# Side-chain swaps in an antibody Fv against a Sulfurihydrogenibium MIP18 family-like domain-containing protein

Target, the MIP18 family-like domain-containing protein: MVQKIYEIMKDIYDPEIPLNFVDLGLIKSITLNGNEVNIVMTLTSPECPLKDVIVQNIQNRILSEIENVEKVNIYFDFTKVWTASDISKEGREKLKKLGWNL

Starting Fv, with heavy (HC) and light (LC) chains each numbered sequentially: VH: QVKLVESGGGVVQPGRSLRLSCEASGFSVRDYSMHWVRQAPGKGLEWVAVIWRAADITYYADSVKGRFTISRDNSKNTVFMQMDSLRAEDTAVYYCHRGNHGLGIGFDYWGQGTLVTVSS VL: DIQMTQSPSTLSASVGDRVTITCRASQSISNYLAWYQQKAGKAPKLLIYKASNLYSGVPSRFSGSGSETDFTLTISSLQPDDVATYYCQQSYSSPRTFGQGTKVEIK

The predicted pose of the binder on its target:
């Protein structure tokens, strides 16, 4: 279940570069409480104007793709500031193959 | 109020360098992907380069790759483009733009641009 | 890179005519297409975003339609103020490529 949710998150991309939210290092934890999914995540900036759009997209994807989930809760944790070092090795390799300079 | 002001253009000979600046106000350049677009006299719009909003991750059009470098200074709220090994075909008005956060809004704010003329 | 092909290159019409401009993407871009108007000697202005949404301050005679690969900009009743070059642009991925432009003239 949790692993399947991570795979769904790997298919949700940044709107400007071809990196998913897992490769961006945005996902801190995914846990289950009965039929409810709890996701703790960050963003590249706490002032991101797209917070609500991001939340709804994640919720809609998980609810549509996993039958046993009734609710998806997204909690933002900005106690550690995101930096480019949080991008996964796999994410950096994907960008380089597509011609991006890191 | 969102505003973009391009500067640093001028007349130079082929093979020389120029540095363009884009001063932004009304938003922080660290929070938006920033782009350069150019338009040669009498020609269409050509996308040139991007620097991603969260890190110095960049991408360039093939026509400028290896010659142009986009950068920014968040403390000055300014985006730069270093243009080396300039060619006649680089003659254009250069515009900077902020990106959007995936809403598909396009480039909604345009400055006056800065003219680069490369001629012998 | 996603190529954007506009047609026609030049369009001549009378005031009051319905004008259509098409834009085709080399691959699906969902609805992430913008249209711009550029008058001679001026910077472009955004007209339409997300294929069909009218940007603030744009006259209602402008509209956009389409999805995936085929898109249309329509001017329902051409006015003298609409003489300009029109560009489409995909905002699906970088590089955010533009169409070649369509110049609209009055007969």
């Amino acid at each position: 279940m949790v692993q399947k949710i991570y795979e769904i998150m790997k298919d949700i991309y940044d709107p400007e570069i071809p990196l998913n939210f897992v490769d961006l290092g945005l996902i801190k934890s995914i846990t289950l409480n009965g039929n409810e999914v709890n996701i703790v995540m960050t963003l590249t900036s706490p002032e991101c104007p797209l917070k609500d759009v991001i939340v709804q997209n994640i919720q809609n994807r998980i609810l549509s793709e996993i039958e046993n989930v009734e609710k998806v809760n997204i909690y933002f944790d900005f106690t550690k500031v995101w930096t480019a070092s949080d991008i996964s090795k796999e994410g950096r390799e994907k960008l380089k193959k597509l011609g991006w300079n890191l | 109020q969102v505003k973009l002001v391009e500067s640093g253009g001028g007349v130079v000979q082929p093979g020389r360098s120029l540095r363009l600046s884009c001063e932004a106000s009304g938003f922080s350049v660290r929070d938006y992907s920033m782009h350069w677009v150019r338009q040669a006299p009498g020609k269409g719009l050509e996308w040139v380069a991007v620097i991603w909003r969260a890190a110095d991750i960049t991408y360039y059009a093939d026509s400028v790759k290896g010659r142009f470098t986009i950068s920014r200074d968040n403390s000055k709220n300014t985006v730069f483009m270093q243009m080396d090994s300039l060619r006649a075909e680089d003659t254009a008005v250069y515009y900077c733009h902020r990106g959007n956060h995936g809403l598909g809004i396009g480039f909604d704010y345009w400055g006056q641009g800065t003219l680069v003329t490369v001629s012998s | 890179d996603i190529q954007m092909t506009q047609s026609p290159s030049t369009l001549s019409a009378s005031v009051g005519d319905r004008v259509t401009i098409t834009c085709r993407a080399s691959q699906s871009i969902s609805n992430y297409l913008a249209w711009y108007q550029q008058k001679a000697g001026k910077a472009p202005k955004l007209l339409i975003y997300k294929a069909s949404n009218l940007y603030s301050g744009v006259p209602s005679r402008f509209s956009g339609s389409g999805s995936e690969t085929d898109f249309t900009l329509t001017i329902s009743s051409l006015q003298p103020d609409d003489v300009a070059t029109y560009y489409c642009q995909q905002s699906y991925s970088s590089p955010r490529t533009f169409g070649q432009g369509t110049k609209v003239e009055i007969k």

All structures and binding outcomes here are computed predictions, not measurements.

## Aspartate in place of HC Arg53

The starting design is the first reference, and its HC Arg53, in CDR-H2, forms a salt bridge with target Asp14. Per the model, this swap probably lowers affinity. The design cannot be placed reliably on the target. A likely cause is that an attractive charge pair becomes a repulsive one.

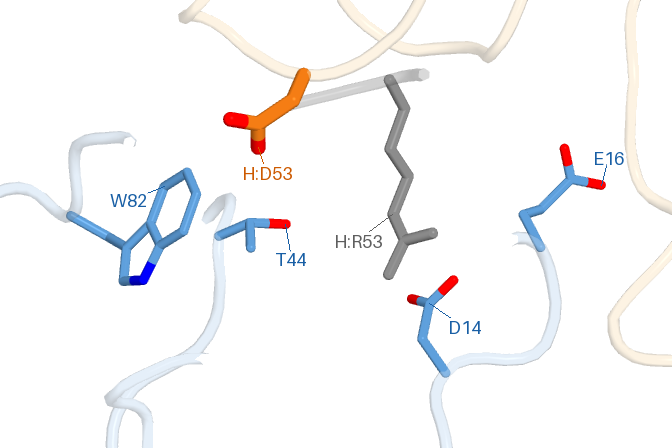
Aspartate (orange) in place of HC Arg53 (gray), overlaid on the reference pose near target Asp14 and Glu16 (blue). The close-ups each come from a single predicted structure, whose polar contacts are dashed; only those that persist from model to model count as bonds in the text.

## Isoleucine in place of HC Thr58, histidine in place of LC Arg96

HC Thr58 in CDR-H2 shares a backbone hydrogen bond with target Asn101, and LC Arg96 in CDR-L3 forms a salt bridge with target Glu16. The pair is notable for impairing predicted binding. No dependable pose emerges. Histidine, shorter and mostly neutral, is probably a poor partner for Glu16, although neither swap is tested alone.

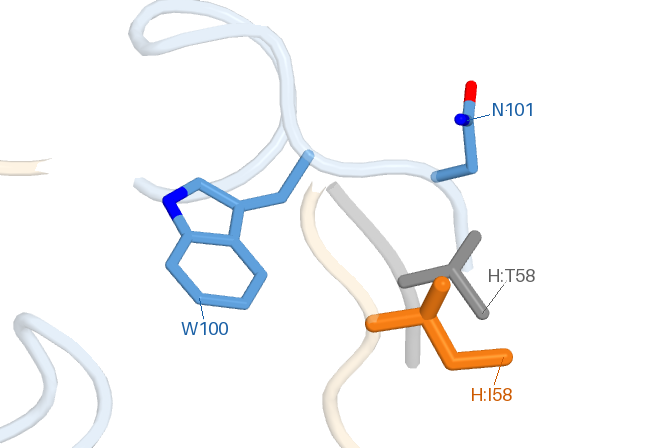
Isoleucine in place of HC Thr58, overlaid on the reference pose beside target Trp100 and Asn101.

## Glutamine in place of LC Ser94

LC Ser94 in CDR-L3 rests against target Trp100. Should this swap be made, recognition of the target is predicted to improve greatly, and the design becomes the reference. LC Gln94 touches the same tryptophan, while HC His101 loses target Leu50. The longer side chain may cover the indole ring better, but the contacts do not explain so large a gain.

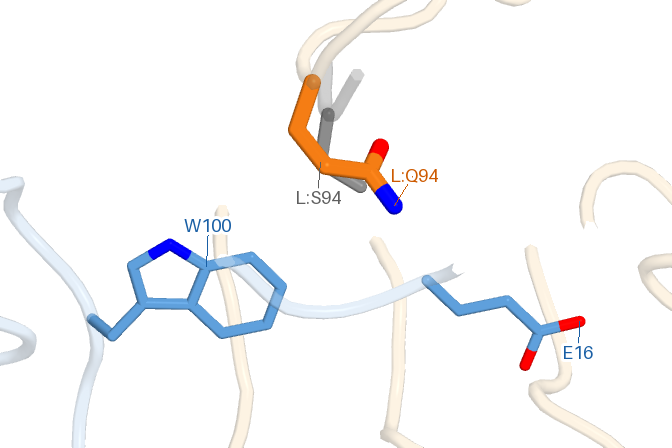
Glutamine in place of LC Ser94, with target Glu16 and Trp100.

## Tyrosine in place of both HC Gly102 and LC Gln94

HC Gly102 in CDR-H3 grazes target Pro15, Glu16, Leu50 and Val53, and LC Gln94 lies against target Trp100. The model flags this pair for an affinity loss. LC Tyr94 keeps Trp100 and adds hydrogen bonding to Glu16, including its backbone, while HC Tyr102 only brushes Leu50. The new bonds evidently do not offset some other cost, perhaps the loss of glycine's flexibility.

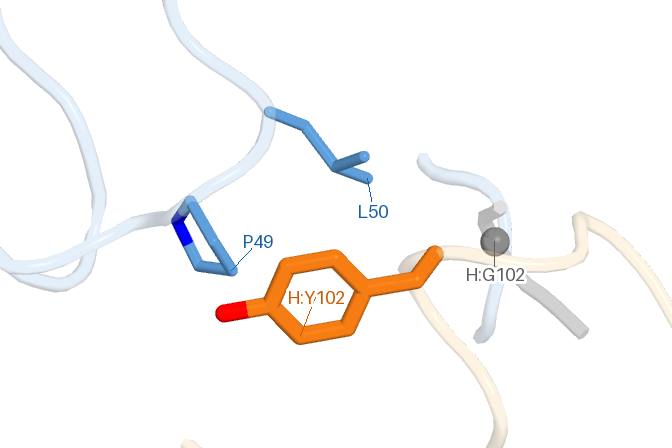
Tyrosine in place of HC Gly102 near target Pro49 and Leu50, with the reference overlaid on the new pose.

## Asparagine in place of HC Arg53, tryptophan in place of HC Gly102

In the reference, HC Arg53 pairs with both target Asp14 and Glu16 and touches Leu50, while HC Gly102 makes only glancing contacts. According to the model, these swaps probably lower affinity sharply. The binding geometry is left uncertain. Asparagine cannot form salt bridges and tryptophan may crowd the loop, so either could be responsible.

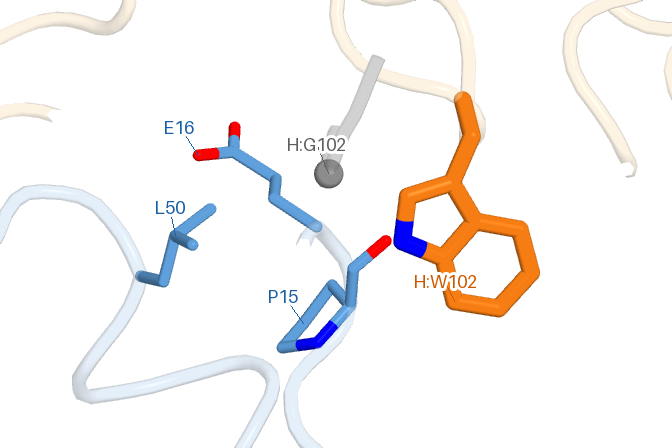
Tryptophan in place of HC Gly102, overlaid on the reference pose near target Pro15, Glu16 and Leu50.

## Tryptophan in place of HC Arg53, phenylalanine in place of HC Ile57

HC Arg53 engages the two target carboxylates, and HC Ile57, also in CDR-H2, nestles against target Ile17, Leu95, Trp100 and Leu102. This design stands out for severely impairing predicted binding. The pose shifts: HC Trp53 lies on Thr44 and Ser45, HC Phe57 keeps only Trp100 and Leu102, and HC Trp52 loses packing with Asp14 and Leu24. Aromatic bulk and new CDR-H3 contacts apparently cannot replace the salt bridges and the original fit.

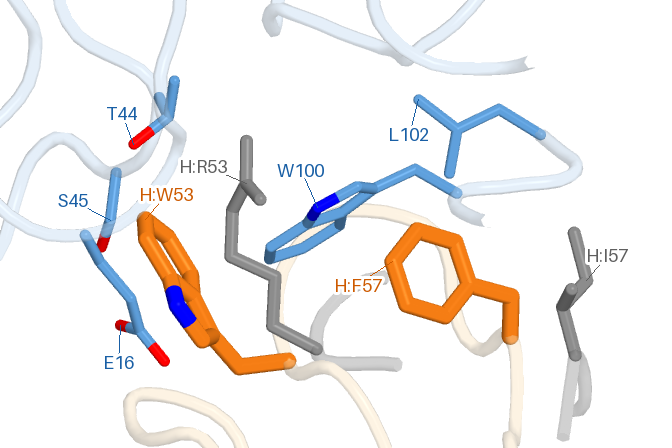
Tryptophan in place of HC Arg53 and phenylalanine in place of HC Ile57 near target Thr44, Ser45, Trp100 and Leu102, with the reference overlaid on the new pose.

## Arginine in place of HC Leu103

HC Leu103 in CDR-H3 contacts target Leu50. With this swap, predicted recognition continues essentially unaltered, and the reference stays. HC Arg103 leans on target Pro15 and forms no salt bridge, while small gains and losses appear elsewhere. The leucine contact therefore seems dispensable.

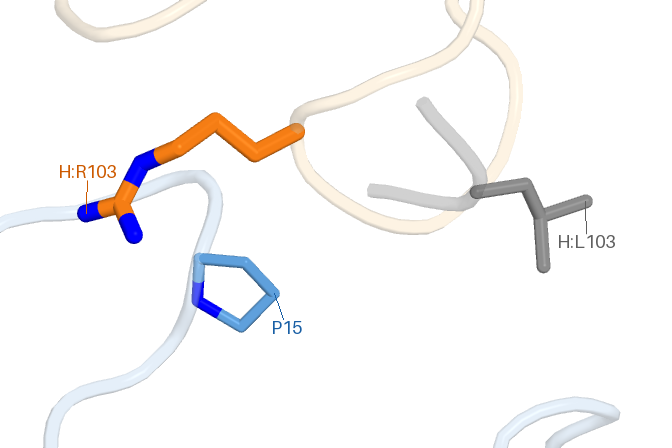
Arginine in place of HC Leu103 beside target Pro15, with the reference overlaid on the new pose.

## Tyrosine in place of HC Gly102

HC Gly102 sits lightly against target Pro15, Glu16, Leu50 and Val53. The flag on this single swap is a predicted affinity loss. HC Tyr102 packs against Pro15 and Leu50, but HC Tyr32 loses target Pro49. Glycine may allow a loop shape or close approach that a ring prevents. This swap could also account for the earlier double-tyrosine result, leaving the effect of LC Tyr94 unresolved.

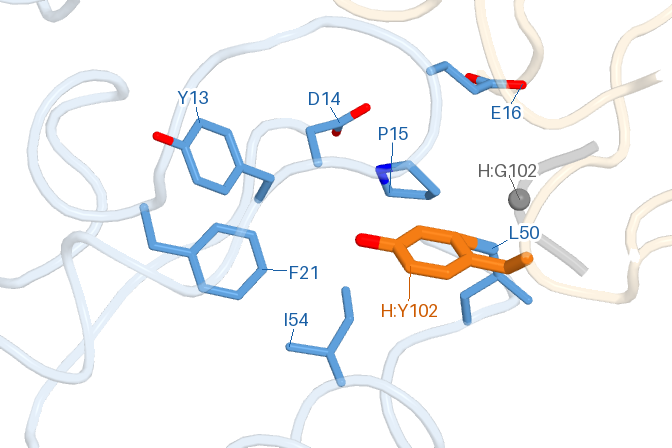
Tyrosine in place of HC Gly102, with target Pro15, Glu16 and Leu50.

## Tyrosine in place of HC Arg53, isoleucine in place of HC Tyr59

HC Arg53 bridges target Asp14 and Glu16, and HC Tyr59 in CDR-H2 covers target Gly99 and Trp100. Per the model, the pair probably lowers affinity a great deal. The design settles into no trustworthy pose. Removing both a positive charge and an aromatic surface plausibly weakens two parts of the interface at once.

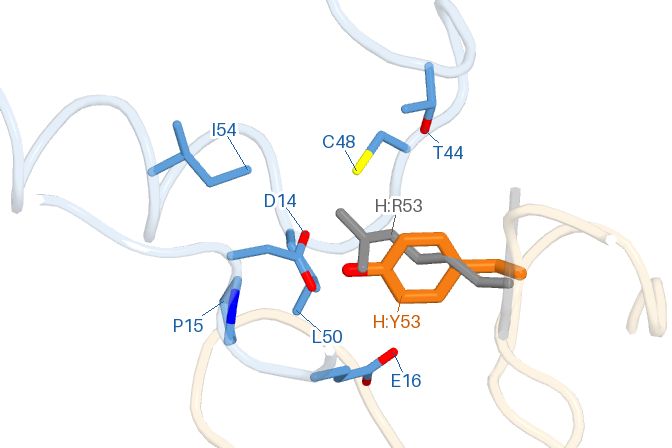
Tyrosine in place of HC Arg53, overlaid on the reference pose near target Asp14, Glu16 and Leu50.

## Asparagine in place of HC Asp31, glycine in place of HC Ala54

HC Asp31 in CDR-H1 skims target Ser45, Glu47 and Pro49, and HC Ala54 in CDR-H2 rests on target Thr44 and Trp82. The pair merits attention because it improves predicted binding, and both swaps enter the reference. HC Asn31 hydrogen-bonds to Ser45 and lies against Glu47. HC Gly54 makes only faint contact, and HC Ala55 now meets Trp82. Removing a negative charge beside Glu47 may help, but this design does not separate the two swaps.

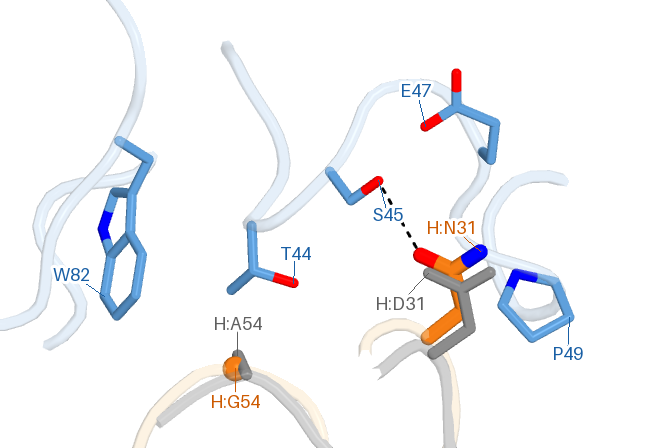
Asparagine in place of HC Asp31 and glycine in place of HC Ala54, with target Thr44, Ser45, Glu47 and Trp82.

## Tyrosine in place of HC Gly102, alanine in place of HC Gly106

The backbone of HC Gly102 now hydrogen-bonds to target Glu16, while HC Gly106, also in CDR-H3, has no lasting target contact. Should both swaps be made, recognition is expected to deteriorate. HC Tyr102 gives up the Glu16 bond for one to the Pro49 backbone and touches Pro49 and Val53. HC Ala106 stays clear of the target, and HC Ile57 loses target Ile17. Again, the ring's new contacts seem worth less than the fit glycine allows.

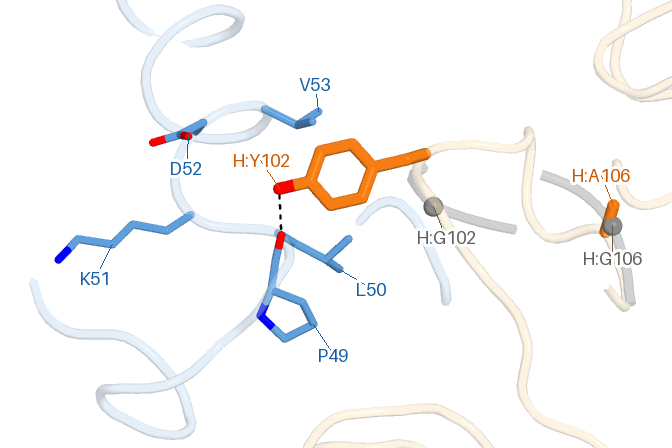
Tyrosine in place of HC Gly102 and alanine in place of HC Gly106 near target Pro49 and Val53, with the reference overlaid on the new pose.

## Methionine in place of HC Val50, glutamine in place of HC Asp56

In CDR-H2, HC Val50 touches target Trp100, and HC Asp56 brushes target Asn101 and Leu102. The model flags an affinity gain, and this design becomes the reference. Both new residues keep the same partners, while HC Ala55 loses target Trp82 and HC Leu103 loses target Leu50. The contacts do not explain the gain. Flexible methionine may fit the indole better, or shedding a negative charge may suit this acidic site.

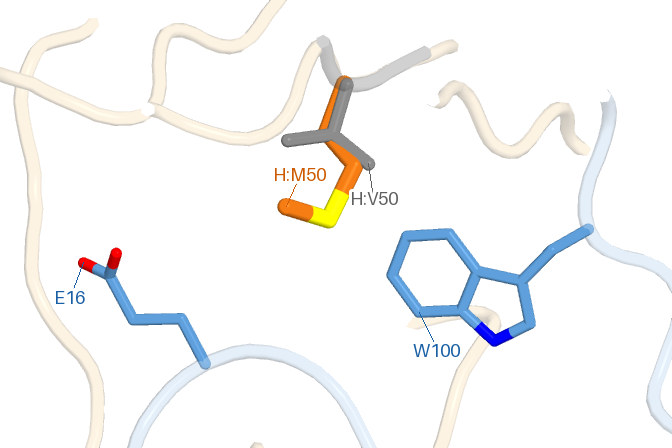
Methionine in place of HC Val50, with target Glu16 and Trp100.

## Methionine in place of HC Gly54, lysine in place of HC Asn100

HC Gly54 grazes target Thr44 and Trp82, and HC Asn100 in CDR-H3 hydrogen-bonds to and presses against target Glu16. By the model's account, these swaps probably lower affinity steeply. The pose moves, HC Met54 meets Thr44, and HC Lys100 scarcely contacts Glu16 despite its opposite charge. Either longer side chain may be too large for its space.

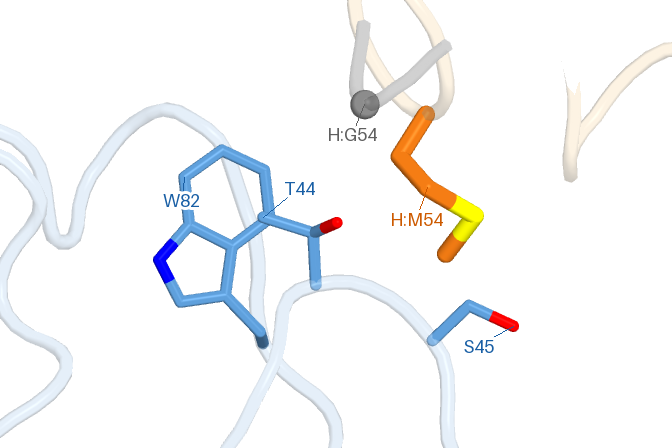
Methionine in place of HC Gly54, with target Thr44, Ser45 and Trp82.

## Asparagine in place of HC Ser33, methionine in place of HC Leu103

HC Ser33 in CDR-H1 hydrogen-bonds to target Glu16, and HC Leu103 now only skims target Leu50 and Val53. This pair is of note because it strongly impairs predicted binding. HC Asn33 loses the hydrogen bond, HC Met103 lies on Pro15 and Val53, and HC Trp52 parts from target Asp14. Since HC position 103 tolerates arginine, the loss of the small serine is the likelier cause, though it is not isolated.

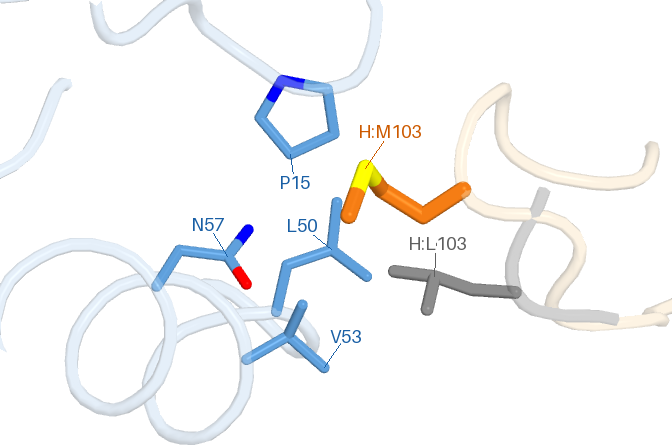
Methionine in place of HC Leu103, with target Pro15, Leu50 and Val53.

## Aspartate in place of HC Asn31, valine in place of HC Met50

Both swaps restore starting residues. HC Asn31 hydrogen-bonds to target Ser45 and touches Glu47, and HC Met50 lies on target Trp100. If both are made, predicted recognition deteriorates greatly. The restored residues keep all these contacts, so the contacts alone do not explain the drop. Repulsion between HC Asp31 and Glu47 is one candidate.

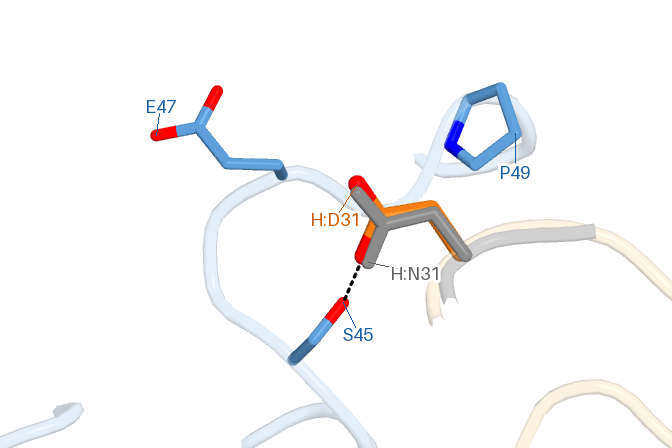
Aspartate in place of HC Asn31, with target Ser45, Glu47 and Pro49.

## Valine in place of HC Thr58, asparagine in place of HC His101

HC Thr58 bonds backbone to backbone with target Asn101, and HC His101 in CDR-H3 rests on target Glu16. The flag here is a large predicted affinity loss. In a shifted pose, HC Val58 has no persistent contact and HC Asn101 only brushes target Pro15 and Glu16. The hydrogen bonds from HC Asn31 to Ser45 and HC Trp52 to Asp14 also disappear. Valine has the same backbone groups as threonine, so the lost backbone bond probably reflects altered positioning, which either swap could cause.

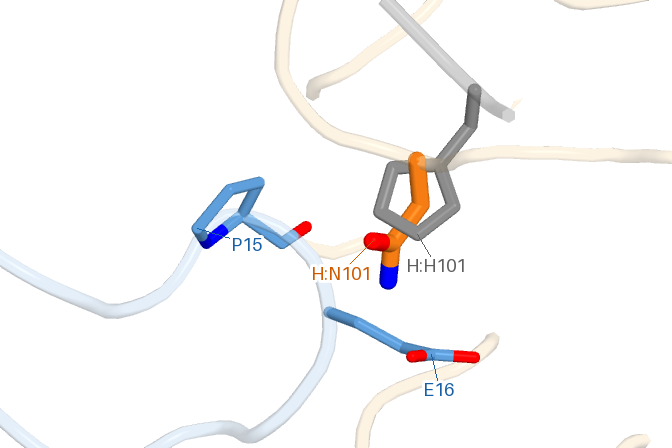
Asparagine in place of HC His101, with target Pro15 and Glu16.

## Lysine in place of HC Arg53

HC Arg53 forms salt bridges with target Asp14 and Glu16 and contacts Cys48 and Leu50. Per the model, this swap probably lowers affinity sharply. HC Lys53 keeps the Glu16 bridge and touches Thr44, but the pose shifts and both it and HC Trp52 lose Asp14. Positive charge alone appears insufficient. Arginine's broad guanidinium group can probably span both carboxylates in a way no other residue tried here does.

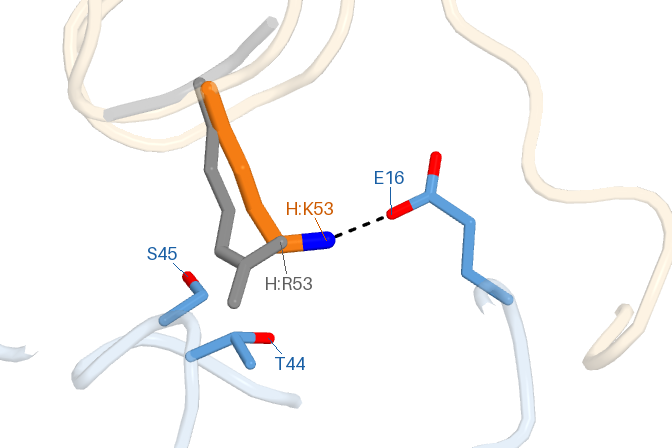
Lysine in place of HC Arg53 near target Glu16, Thr44 and Ser45, with the reference overlaid on the new pose.

## Aspartate in place of HC Asn31

HC Asn31 hydrogen-bonds to target Ser45 and lies against Glu47. This swap deserves a look because, on its own, it severely impairs predicted binding. HC Asp31 still touches Glu47 but loses the Ser45 bond, and in the shifted pose HC Trp52 leaves target Asp14 and Leu24. Aspartate loses out with or without the Ser45 bond, which points to charge repulsion from Glu47. This swap could also explain the double reversion, so the contribution of HC Met50 remains unknown.

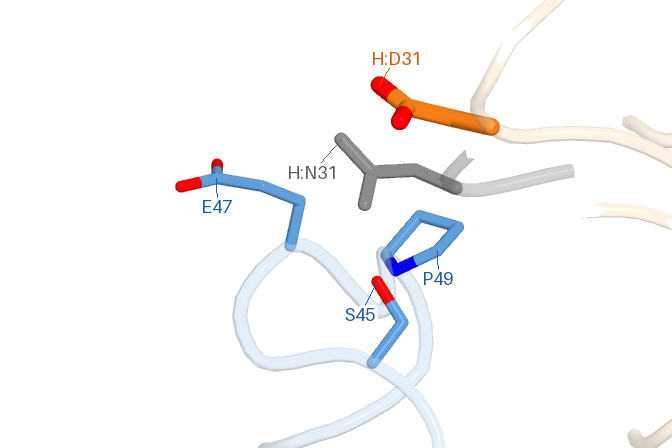
Aspartate in place of HC Asn31 as a single swap, with target Ser45, Glu47 and Pro49.

## The best design and what the target favors

The best design carries HC Asn31, Met50, Gly54 and Gln56 with LC Gln94. It is predicted to bind far better than the starting Fv, and its interface is modelled with confidence.

Final sequence: VH: QVKLVESGGGVVQPGRSLRLSCEASGFSVRNYSMHWVRQAPGKGLEWVAMIWRGAQITYYADSVKGRFTISRDNSKNTVFMQMDSLRAEDTAVYYCHRGNHGLGIGFDYWGQGTLVTVSS VL: DIQMTQSPSTLSASVGDRVTITCRASQSISNYLAWYQQKAGKAPKLLIYKASNLYSGVPSRFSGSGSETDFTLTISSLQPDDVATYYCQQSYSQPRTFGQGTKVEIK

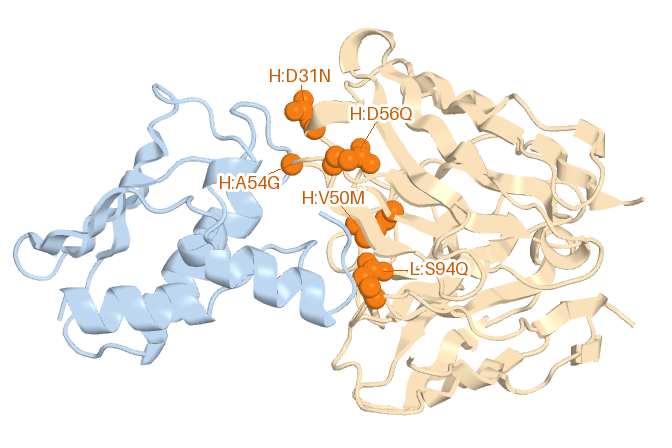
The final complex, with the target pale blue, the binder pale orange and side chains that differ from the start as orange spheres.

The predictions favor a binder that holds target Asp14 and Glu16 with precisely fitting partners. That means arginine at HC 53, tryptophan at HC 52 to bond with Asp14 and cover Ile17, Leu24, Thr44 and Trp82, and compact polar residues around Glu16: HC Ser33, Asn100 and His101. Beside target Ser45 and Glu47, they favor a neutral amide at HC 31.

Target Trp100 is the other focus, surrounded by HC Met50, Ile57 and Tyr59 and LC Gln94, with the HC Thr58 backbone bonded to neighboring Asn101. Hydrophobic and aromatic surfaces appear to suit it, and glutamine outperforms serine at LC 94. HC Met50, Gly54 and Gln56 are supported only as members of pairs, while HC 103 appears tolerant.

The predictions disfavor negative charge at HC 31, every tested replacement of HC Arg53 including lysine, and aromatic rings in place of HC Gly102, even when they add contacts.